# Side-chain requirements of a helical minibinder for a Planctomycetota thioredoxin domain

A cysteine, the first of a closely spaced pair, lay in a loop at the chosen site on the target, a thioredoxin domain-containing protein from Planctomycetota. The binder was a helical protein of 92 residues. All structures were modelled, and every effect on binding is a prediction drawn from them, not a measurement.

Target sequence: MLAKGWLTGVLVLAVTFSQWSAAAPGAEPSTQPALQPDRVVAIYFHRTQRCPTCRLVEKTIGEVLQKYFVQELRSGRLQWASIDFQDPRNAQFARAYQVTMPELVLVLVHDNRVVQWQPFPRVFGLLGKPQDFENYVREGVEEYLRQLLSVRK

Starting binder sequence: DEEIEEIEILFYEVYELVRQIQKLAQEMRRSKNPKRIRREIRRLVRELREKLKRLGRLIRRLRRTSNDEEIKNIIDFIKEILFYIREVEREL

Structure prediction before any mutation:
């Protein structure tokens, strides 16, 4: 199941080119951080037609990232993106990360190649417990940032 | 409170079922003998529908306590899962 890094490495680069500036709530559109070859990518995948709760989940993730990781967002060590997984232009991402539902995925990129990724499926269920939502997202990103230091060796 | 905890558990269980179904659907597309895999997907879809029924019962309980925001979130989640079920069933 984990042997998908080859294809996903290419897909992460394509996502940053076409999706970064348009769809990242919680990232500032007027700042265009230099693309880091070693980075964590947080991707919220959503359908073309979006329910209010889907929009709320994305907004809430963005608020957590902005609260705890503003420096990493500015430096490009953390990249935040929102991707329509039903858009044919994004089909390769949906296949690579096995996306069938709105969800958060964290991706670890080393030397511009995806080396690890993980879905974070509990974000919908945690909307009713804001502190747990915040901890879930923050701790996932912290772990991936910690692993980023490990892979650079 | 307790309803919020039950919502969390059910949402997680639903996502786990969806991931299991997706793995089987990928396997089905590659399989020379997909019949057994289709049966397993149908079984998991039935289990998924049972979880949605439990979420429906939670809505009735939450209405007694005026939890309108939680009700909206559950309804939106149910709609997402029903849409997914329709997509899966088209492949079967």
């Amino acid at each position: 199941m984990l042997a998908k890094g080859w294809l996903t490495g290419v897909l992460v680069l394509a996502v940053t080119f076409s999706q970064w500036s348009a769809a990242a709530p919680g990232a500032e559109p007027s700042t265009q951080p230099a693309l880091q070859p070693d980075r964590v990518v947080a991707i919220y995948f959503h359908r073309t037609q979006r329910c209010p709760t889907c929009r709320l989940v994305e907004k809430t993730i963005g608020e957590v990232l902005q609260k705890y990781f503003v420096q990493e967002l500015r430096s490009g060590r953390l990249q935040w993106a929102s991707i329509d997984f039903q858009d044919p232009r994004n089909a390769q991402f949906a296949r690579a990360y096995q996306v069938t539902m709105p969800e958060l995925v964290l991706v670890l990129v080393h030397d511009n190649r995806v080396v690890q990724w993980q879905p974070f499926p509990r974000v919908f269920g945690l909307l009713g417990k804001p502190q747990d939502f915040e901890n879930y997202v923050r701790e996932g990103v912290e772990e991936y940032l910690r692993q980023l230091l490990s892979v650079r060796k | 409170d307790e309803e919020i905890e039950e919502i969390e558990i059910l949402f997680y269980e639903v996502y786990e079922l969806v991931r299991q179904i997706q793995k089987l659907a990928q396997e089905m597309r590659r399989s020379k003998n997909p019949k057994r895999i289709r049966r397993e997907i149908r079984r998991l879809v039935r289990e998924l529908r049972e979880k949605l029924k439990r979420l429906g019962r939670l809505i009735r309980r939450l209405r007694r306590t005026s939890n309108d925001e939680e009700i909206k979130n559950i309804i939106d989640f149910i709609k997402e899962i029903l849409f997914y079920i329709r997509e899966v069933e088209r492949e079967l």

The binder's first helix ran from the target's Lys129 past Phe124 to Met101, while its third helix faced the target's Cys51, Thr53 and Arg47. Each variant was made from, and compared with, the best design so far, termed the reference. All mutations were in the binder.

## 1. Variant p.Phe11Pro, p.Tyr12Arg, p.Lys72Asp

With p.Phe11Pro, p.Tyr12Arg and p.Lys72Asp, predicted affinity fell sharply, and the variant was discarded. No reliable pose emerged. In the reference, binder Phe11 lay against target Phe124 and Gly125, Tyr12 against target Arg122, and Lys72 only grazed target Thr53. Proline may have distorted the first helix, and the new arginine may have repelled Arg122, but these effects were not separated.

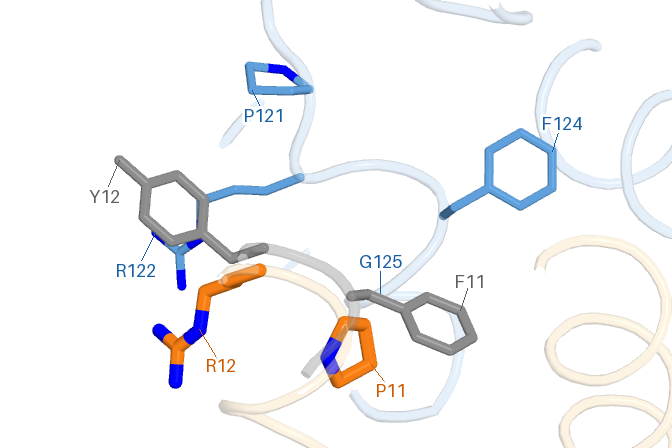
The p.Phe11Pro and p.Tyr12Arg mutations overlaid on the earlier pose near target Arg122, Phe124 and Gly125, with old side chains gray, new ones orange and target residues blue. In every panel, a dashed line is a polar contact in that particular model; a bond that most other predictions lack is treated as absent in the text.

## 2. Variant p.Glu87Asp

The mutation p.Glu87Asp increased predicted affinity and gave a new reference. Shortening this third-helix side chain reduced its salt bridge with target Arg47 to a marginal contact. Binder Glu80 gained a backbone hydrogen bond with Arg47, while binder Arg19 left target Pro119. These mixed changes did not clearly explain the gain.

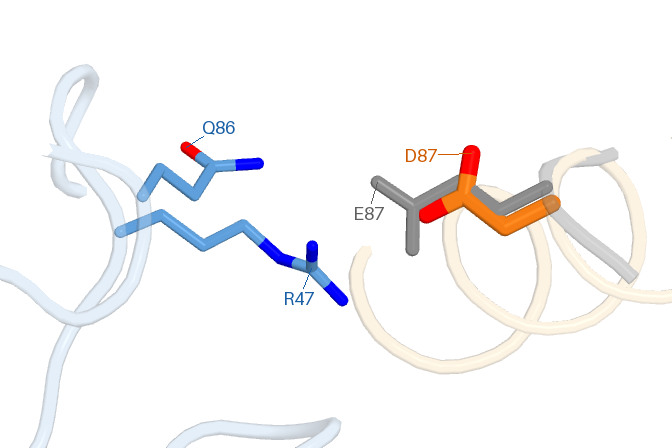
The p.Glu87Asp mutation beside target Arg47 and Gln86.

## 3. Variant p.Lys23Arg, p.Asn73Val

The modelled interaction got stronger with p.Lys23Arg and p.Asn73Val, and both were carried forward. In the third helix, Asn73 had hydrogen-bonded to target Thr53. Valine gave up that bond but packed against both Thr53 and target Leu127, and binder Glu8 gained contact with target Gly125. Neither residue at position 23 engaged the target steadily, so a better nonpolar fit at 73 was a plausible, though unisolated, explanation.

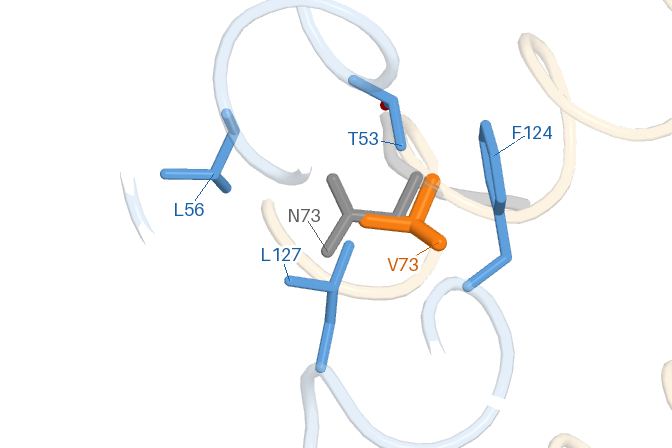
The p.Asn73Val mutation among target Thr53, Leu56, Phe124 and Leu127.

## 4. Variant p.Asp76Glu

Introducing p.Asp76Glu caused a large decrease in predicted affinity and was rejected. Binder Asp76 had rested against target Cys51 and Thr53, hydrogen-bonding to both the backbone and side chain of the latter. Glutamate yielded no dependable pose. Since the charge was unchanged, the extra methylene probably carried the carboxylate beyond the position those bonds required.

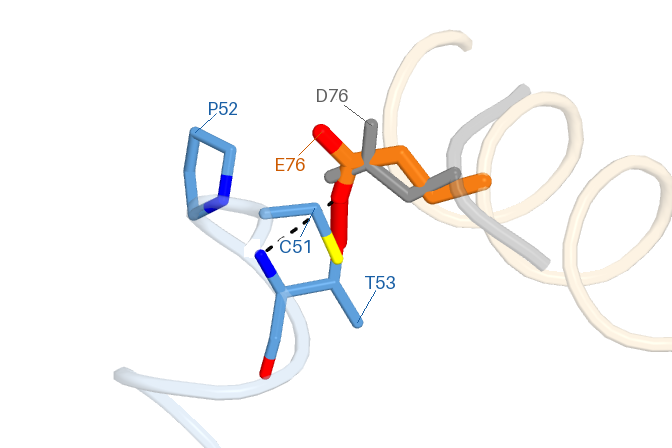
The p.Asp76Glu mutation beside target Cys51, Pro52 and Thr53.

## 5. Variant p.Phe11Tyr, p.Gln26Asn

Under p.Phe11Tyr and p.Gln26Asn, the modelled interaction became much weaker, and the reference stood. Binder Tyr11 still met target Gly125 but no longer Phe124, and Asn26 lost a faint contact with target Gln98. Along the same helix, Ile4, Glu8 and Tyr12 parted from target Gly128, Gly125 and Arg122, respectively. The added hydroxyl may have fitted this nonpolar patch poorly and displaced the helix.

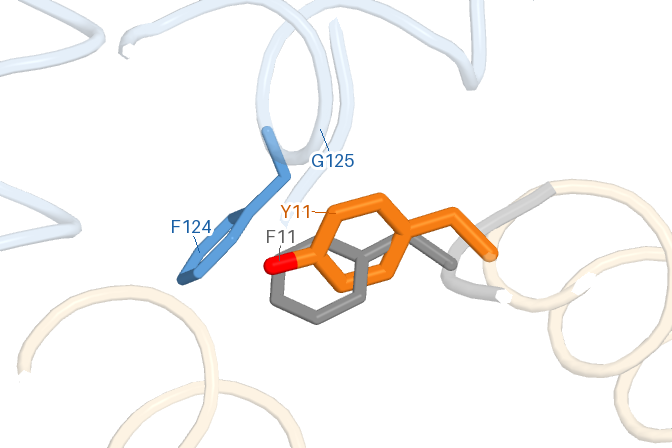
The p.Phe11Tyr mutation beside target Phe124 and Gly125.

## 6. Variant p.Glu80Met, p.Phe83Leu

Predicted affinity rose with p.Glu80Met and p.Phe83Leu, making this variant the reference. Binder Glu80 had formed a salt bridge and a backbone hydrogen bond with target Arg47 while touching target Pro102. Methionine instead settled against target Met101, Pro102 and Phe124, a hydrophobic cluster that presumably suited a flexible, nonpolar chain. Leu83 lay against Arg47 as phenylalanine had, and binder Asp87 now formed a salt bridge with that arginine. Neither mutation was tested alone.

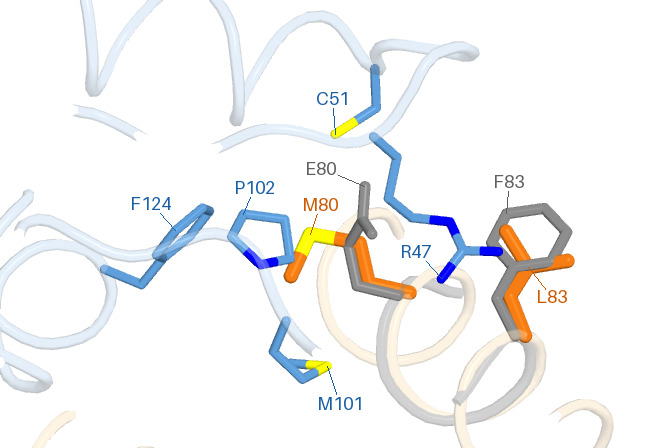
The p.Glu80Met and p.Phe83Leu mutations near target Arg47, Cys51, Met101, Pro102 and Phe124, with the old binder overlaid on the new pose.

## 7. Variant p.Glu8Arg, p.Gln22Ala

Combining p.Glu8Arg with p.Gln22Ala made predicted affinity fall steeply, so neither was retained. Binder Glu8 had formed salt bridges with target Arg122 and Lys129. Arginine lost them and brought its positive charge close to Lys129, suggesting repulsion. Ala22 kept glutamine's contact with target Thr100, although binder Tyr84 lost its own, and binder Ile4 left target Gly128.

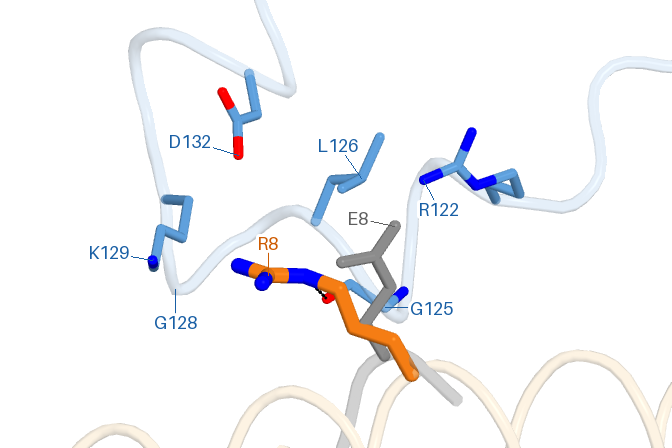
The p.Glu8Arg mutation near target Arg122, Gly125, Leu126, Lys129 and Asp132.

## 8. Variant p.Glu16Asp, p.Arg19Thr, p.Phe77Ile

The set p.Glu16Asp, p.Arg19Thr and p.Phe77Ile greatly weakened the modelled interaction and was dropped. The complex could not be placed with confidence. In the reference, binder Arg19 paired with target Glu103 and lay on target Pro119, Phe77 met target Phe124, and Glu16 had no stable partner. Losing either the long cation or the aromatic ring could have been responsible.

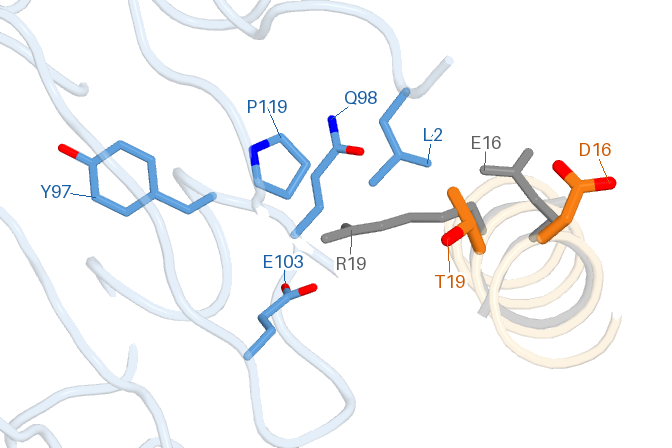
The p.Arg19Thr and p.Glu16Asp mutations overlaid on the earlier pose near target Tyr97, Gln98, Glu103 and Pro119.

## 9. Variant p.Ile9Arg, p.Gln22Ala, p.Ile81Thr

Predicted affinity was essentially unchanged by p.Ile9Arg, p.Gln22Ala and p.Ile81Thr, and the reference was kept. Binder position 9 made no lasting target contact with either residue, and Ala22 still reached target Thr100. Thr81 only brushed target Met101, against which isoleucine had packed. Smaller side chains thus appeared tolerable at 22 and 81.

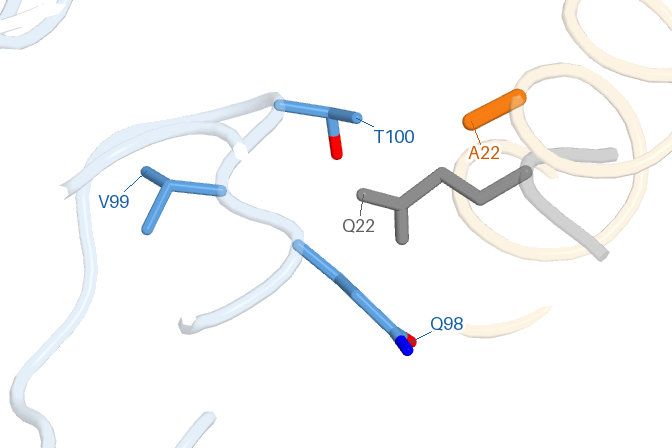
The p.Gln22Ala mutation beside target Gln98, Val99 and Thr100.

## 10. Variant p.Ile59Leu

A large fall in predicted affinity followed p.Ile59Leu, which was rejected. This residue lay in the binder's second helix and had no steady target contact before or after, so the interface did not explain the result. Altered packing between the binder's own helices was one possibility.

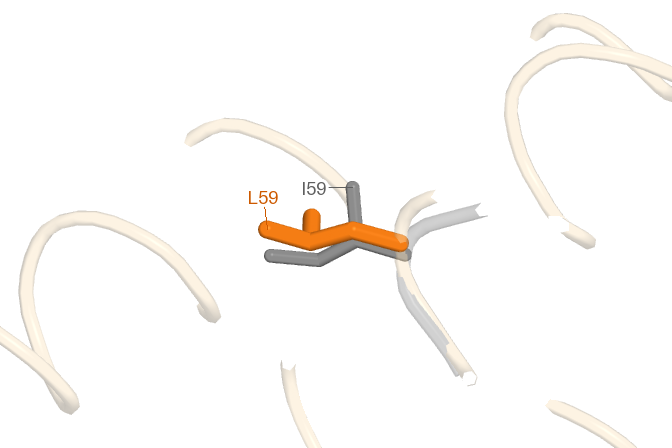
The p.Ile59Leu mutation, with no target residue near enough to be drawn.

## 11. Variant p.Ile7Ala, p.Glu8Arg

When p.Ile7Ala accompanied p.Glu8Arg, predicted affinity decreased greatly, and the pair was set aside. No trustworthy pose was obtained. Binder Ile7 had scarcely reached target Gly125, whereas Glu8 had bridged target Arg122 and Lys129, making charge reversal the likelier cause.

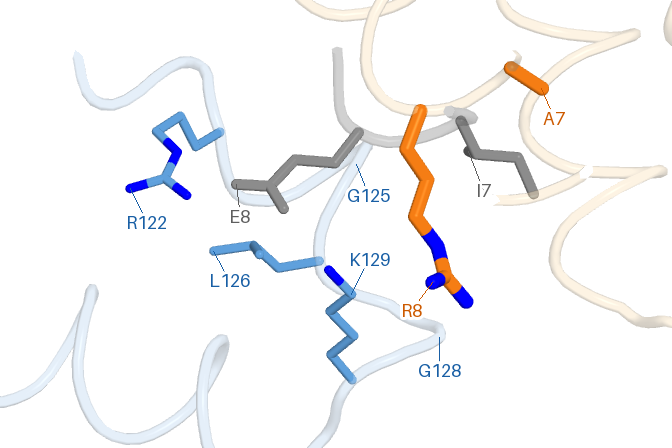
The p.Ile7Ala and p.Glu8Arg mutations near target Arg122, Gly125, Leu126 and Lys129.

## 12. Variant p.Glu8Arg

On its own, p.Glu8Arg made the modelled interaction far weaker and was not adopted. Binder Arg8 still touched target Leu126, but lost Gly125 and sat near the like charges of target Arg122 and Lys129. This mutation was therefore sufficient for a large loss, probably because it exchanged attraction for repulsion.

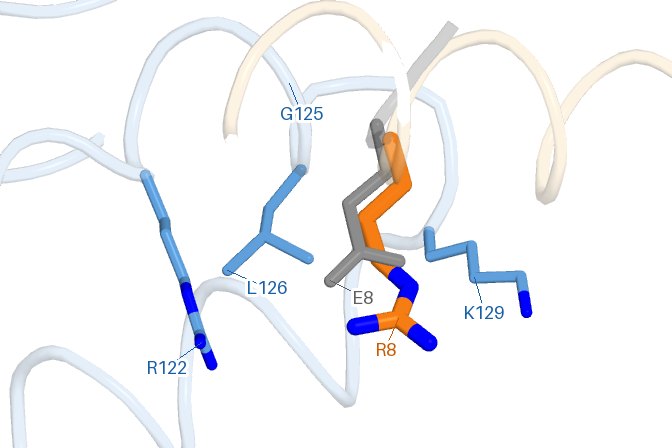
The p.Glu8Arg mutation among target Arg122, Gly125, Leu126 and Lys129.

## 13. Variant p.Gln22Ala, p.Ile81Thr, p.Tyr84Thr

Together, p.Gln22Ala, p.Ile81Thr and p.Tyr84Thr raised predicted affinity, and all entered the reference. Binder Tyr84 had lain across target Thr100 and Met101. Threonine kept the Thr100 contact and added hydrogen bonds to its backbone and to target Arg47. Thr81 packed against Met101, while Ala22 only skimmed target Gln98 and Thr100.

In the first helix, Tyr15 gained target Phe124, Arg19 bonded to the backbone of target Tyr97, and Arg23 reached Gln98, suggesting that smaller side chains allowed a closer fit. The neutral result of variant 9 pointed towards position 84, but that variant also carried p.Ile9Arg, leaving the attribution uncertain.

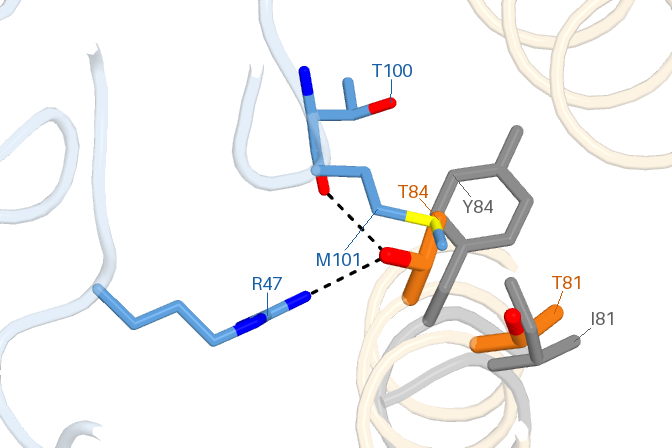
The p.Ile81Thr and p.Tyr84Thr mutations beside target Arg47, Thr100 and Met101.

## 14. Variant p.Lys72Tyr, p.Asp76Ser

With p.Lys72Tyr and p.Asp76Ser, predicted affinity decreased, leaving the reference in place. Binder Tyr72 found target Pro52, where lysine had only grazed Thr53. Ser76 still hydrogen-bonded to Thr53 but lost aspartate's backbone bond and its contact with target Cys51. Binder Met80 also left Cys51, and Thr84 stopped packing against target Thr100. Serine probably reproduced only part of aspartate's bonding geometry, although the tyrosine may have contributed.

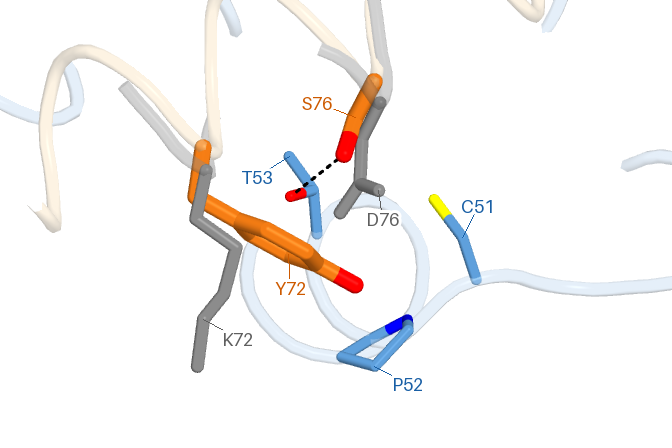
The p.Lys72Tyr and p.Asp76Ser mutations beside target Cys51, Pro52 and Thr53.

## 15. Variant p.Lys72Gln, p.Lys79Gly

The pair p.Lys72Gln and p.Lys79Gly left predicted affinity about level and was not carried forward. Like lysine, binder Gln72 made only glancing contact with target Thr53, and position 79 had no persistent target partner in either form. Both lysines seemed peripheral to recognition.

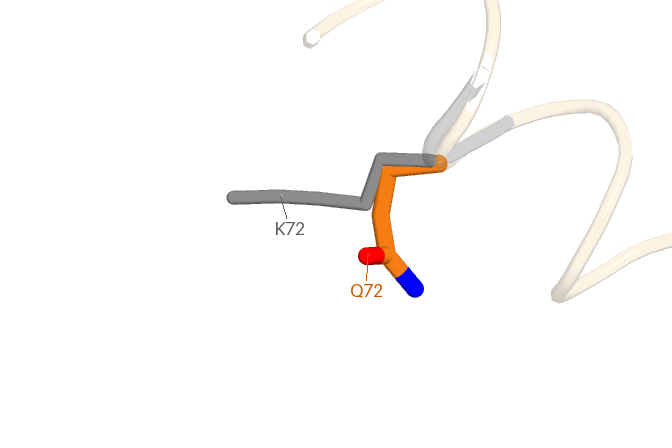
The p.Lys72Gln mutation, with no target residue near enough to be drawn.

## 16. Variant p.Phe11Trp, p.Thr84Ser

The modelled interaction weakened greatly with p.Phe11Trp and p.Thr84Ser, and both were discarded. Binder Trp11 retained target Phe124 and Gly125, and Tyr15 gained target Glu103. However, binder Ile4 and Glu5 lost target Lys129, and Glu8 lost its salt bridge with target Arg122, as though the larger ring had shifted the helix. Ser84 preserved threonine's hydrogen bonds but not its packing against target Thr100. Either mutation could have contributed.

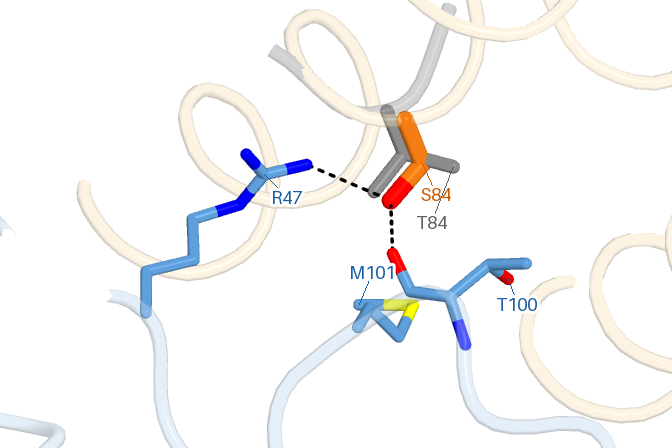
The p.Thr84Ser mutation beside target Arg47, Thr100 and Met101.

## What the predictions favored

Variant 13 was the best design overall, with a confidently modelled interface and far higher predicted affinity than the start. It carried p.Gln22Ala, p.Lys23Arg, p.Asn73Val, p.Glu80Met, p.Ile81Thr, p.Phe83Leu, p.Tyr84Thr and p.Glu87Asp.

Final binder sequence: DEEIEEIEILFYEVYELVRQIARLAQEMRRSKNPKRIRREIRRLVRELREKLKRLGRLIRRLRRTSNDEEIKVIIDFIKMTLLTIRDVEREL

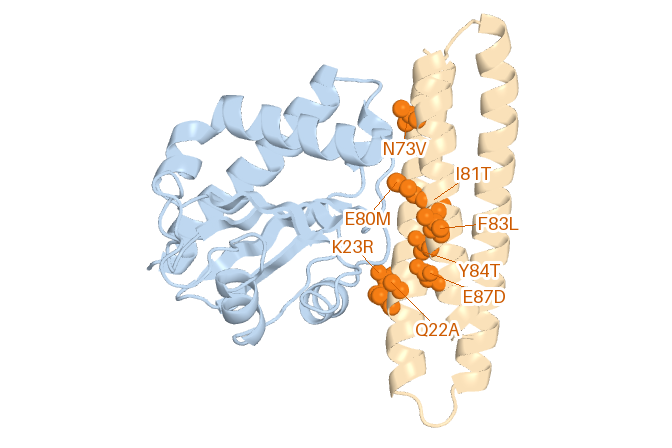
The final complex, with the target pale blue, the binder pale orange and side chains differing from the start as orange spheres.

The predictions favored a nonpolar centre, with binder Phe11, Tyr15, Phe77 and Met80 around target Met101, Pro102 and Phe124, and Val73 against target Leu127. Around it they favored complementary charges: binder Glu8 facing target Arg122 and Lys129, Arg19 facing target Glu103, and Asp87 facing target Arg47. Short hydrogen-bonding residues suited the remaining sites, with binder Asp76 at target Thr53 and Thr84 between target Arg47 and Thr100.

Tested singly, arginine at binder position 8, glutamate at 76 and leucine at 59, away from the interface, each greatly lowered predicted affinity. On evidence from combined mutations only, the predictions also argued against proline or a larger ring at 11, serine at 76, and shortening Arg19 together with Phe77.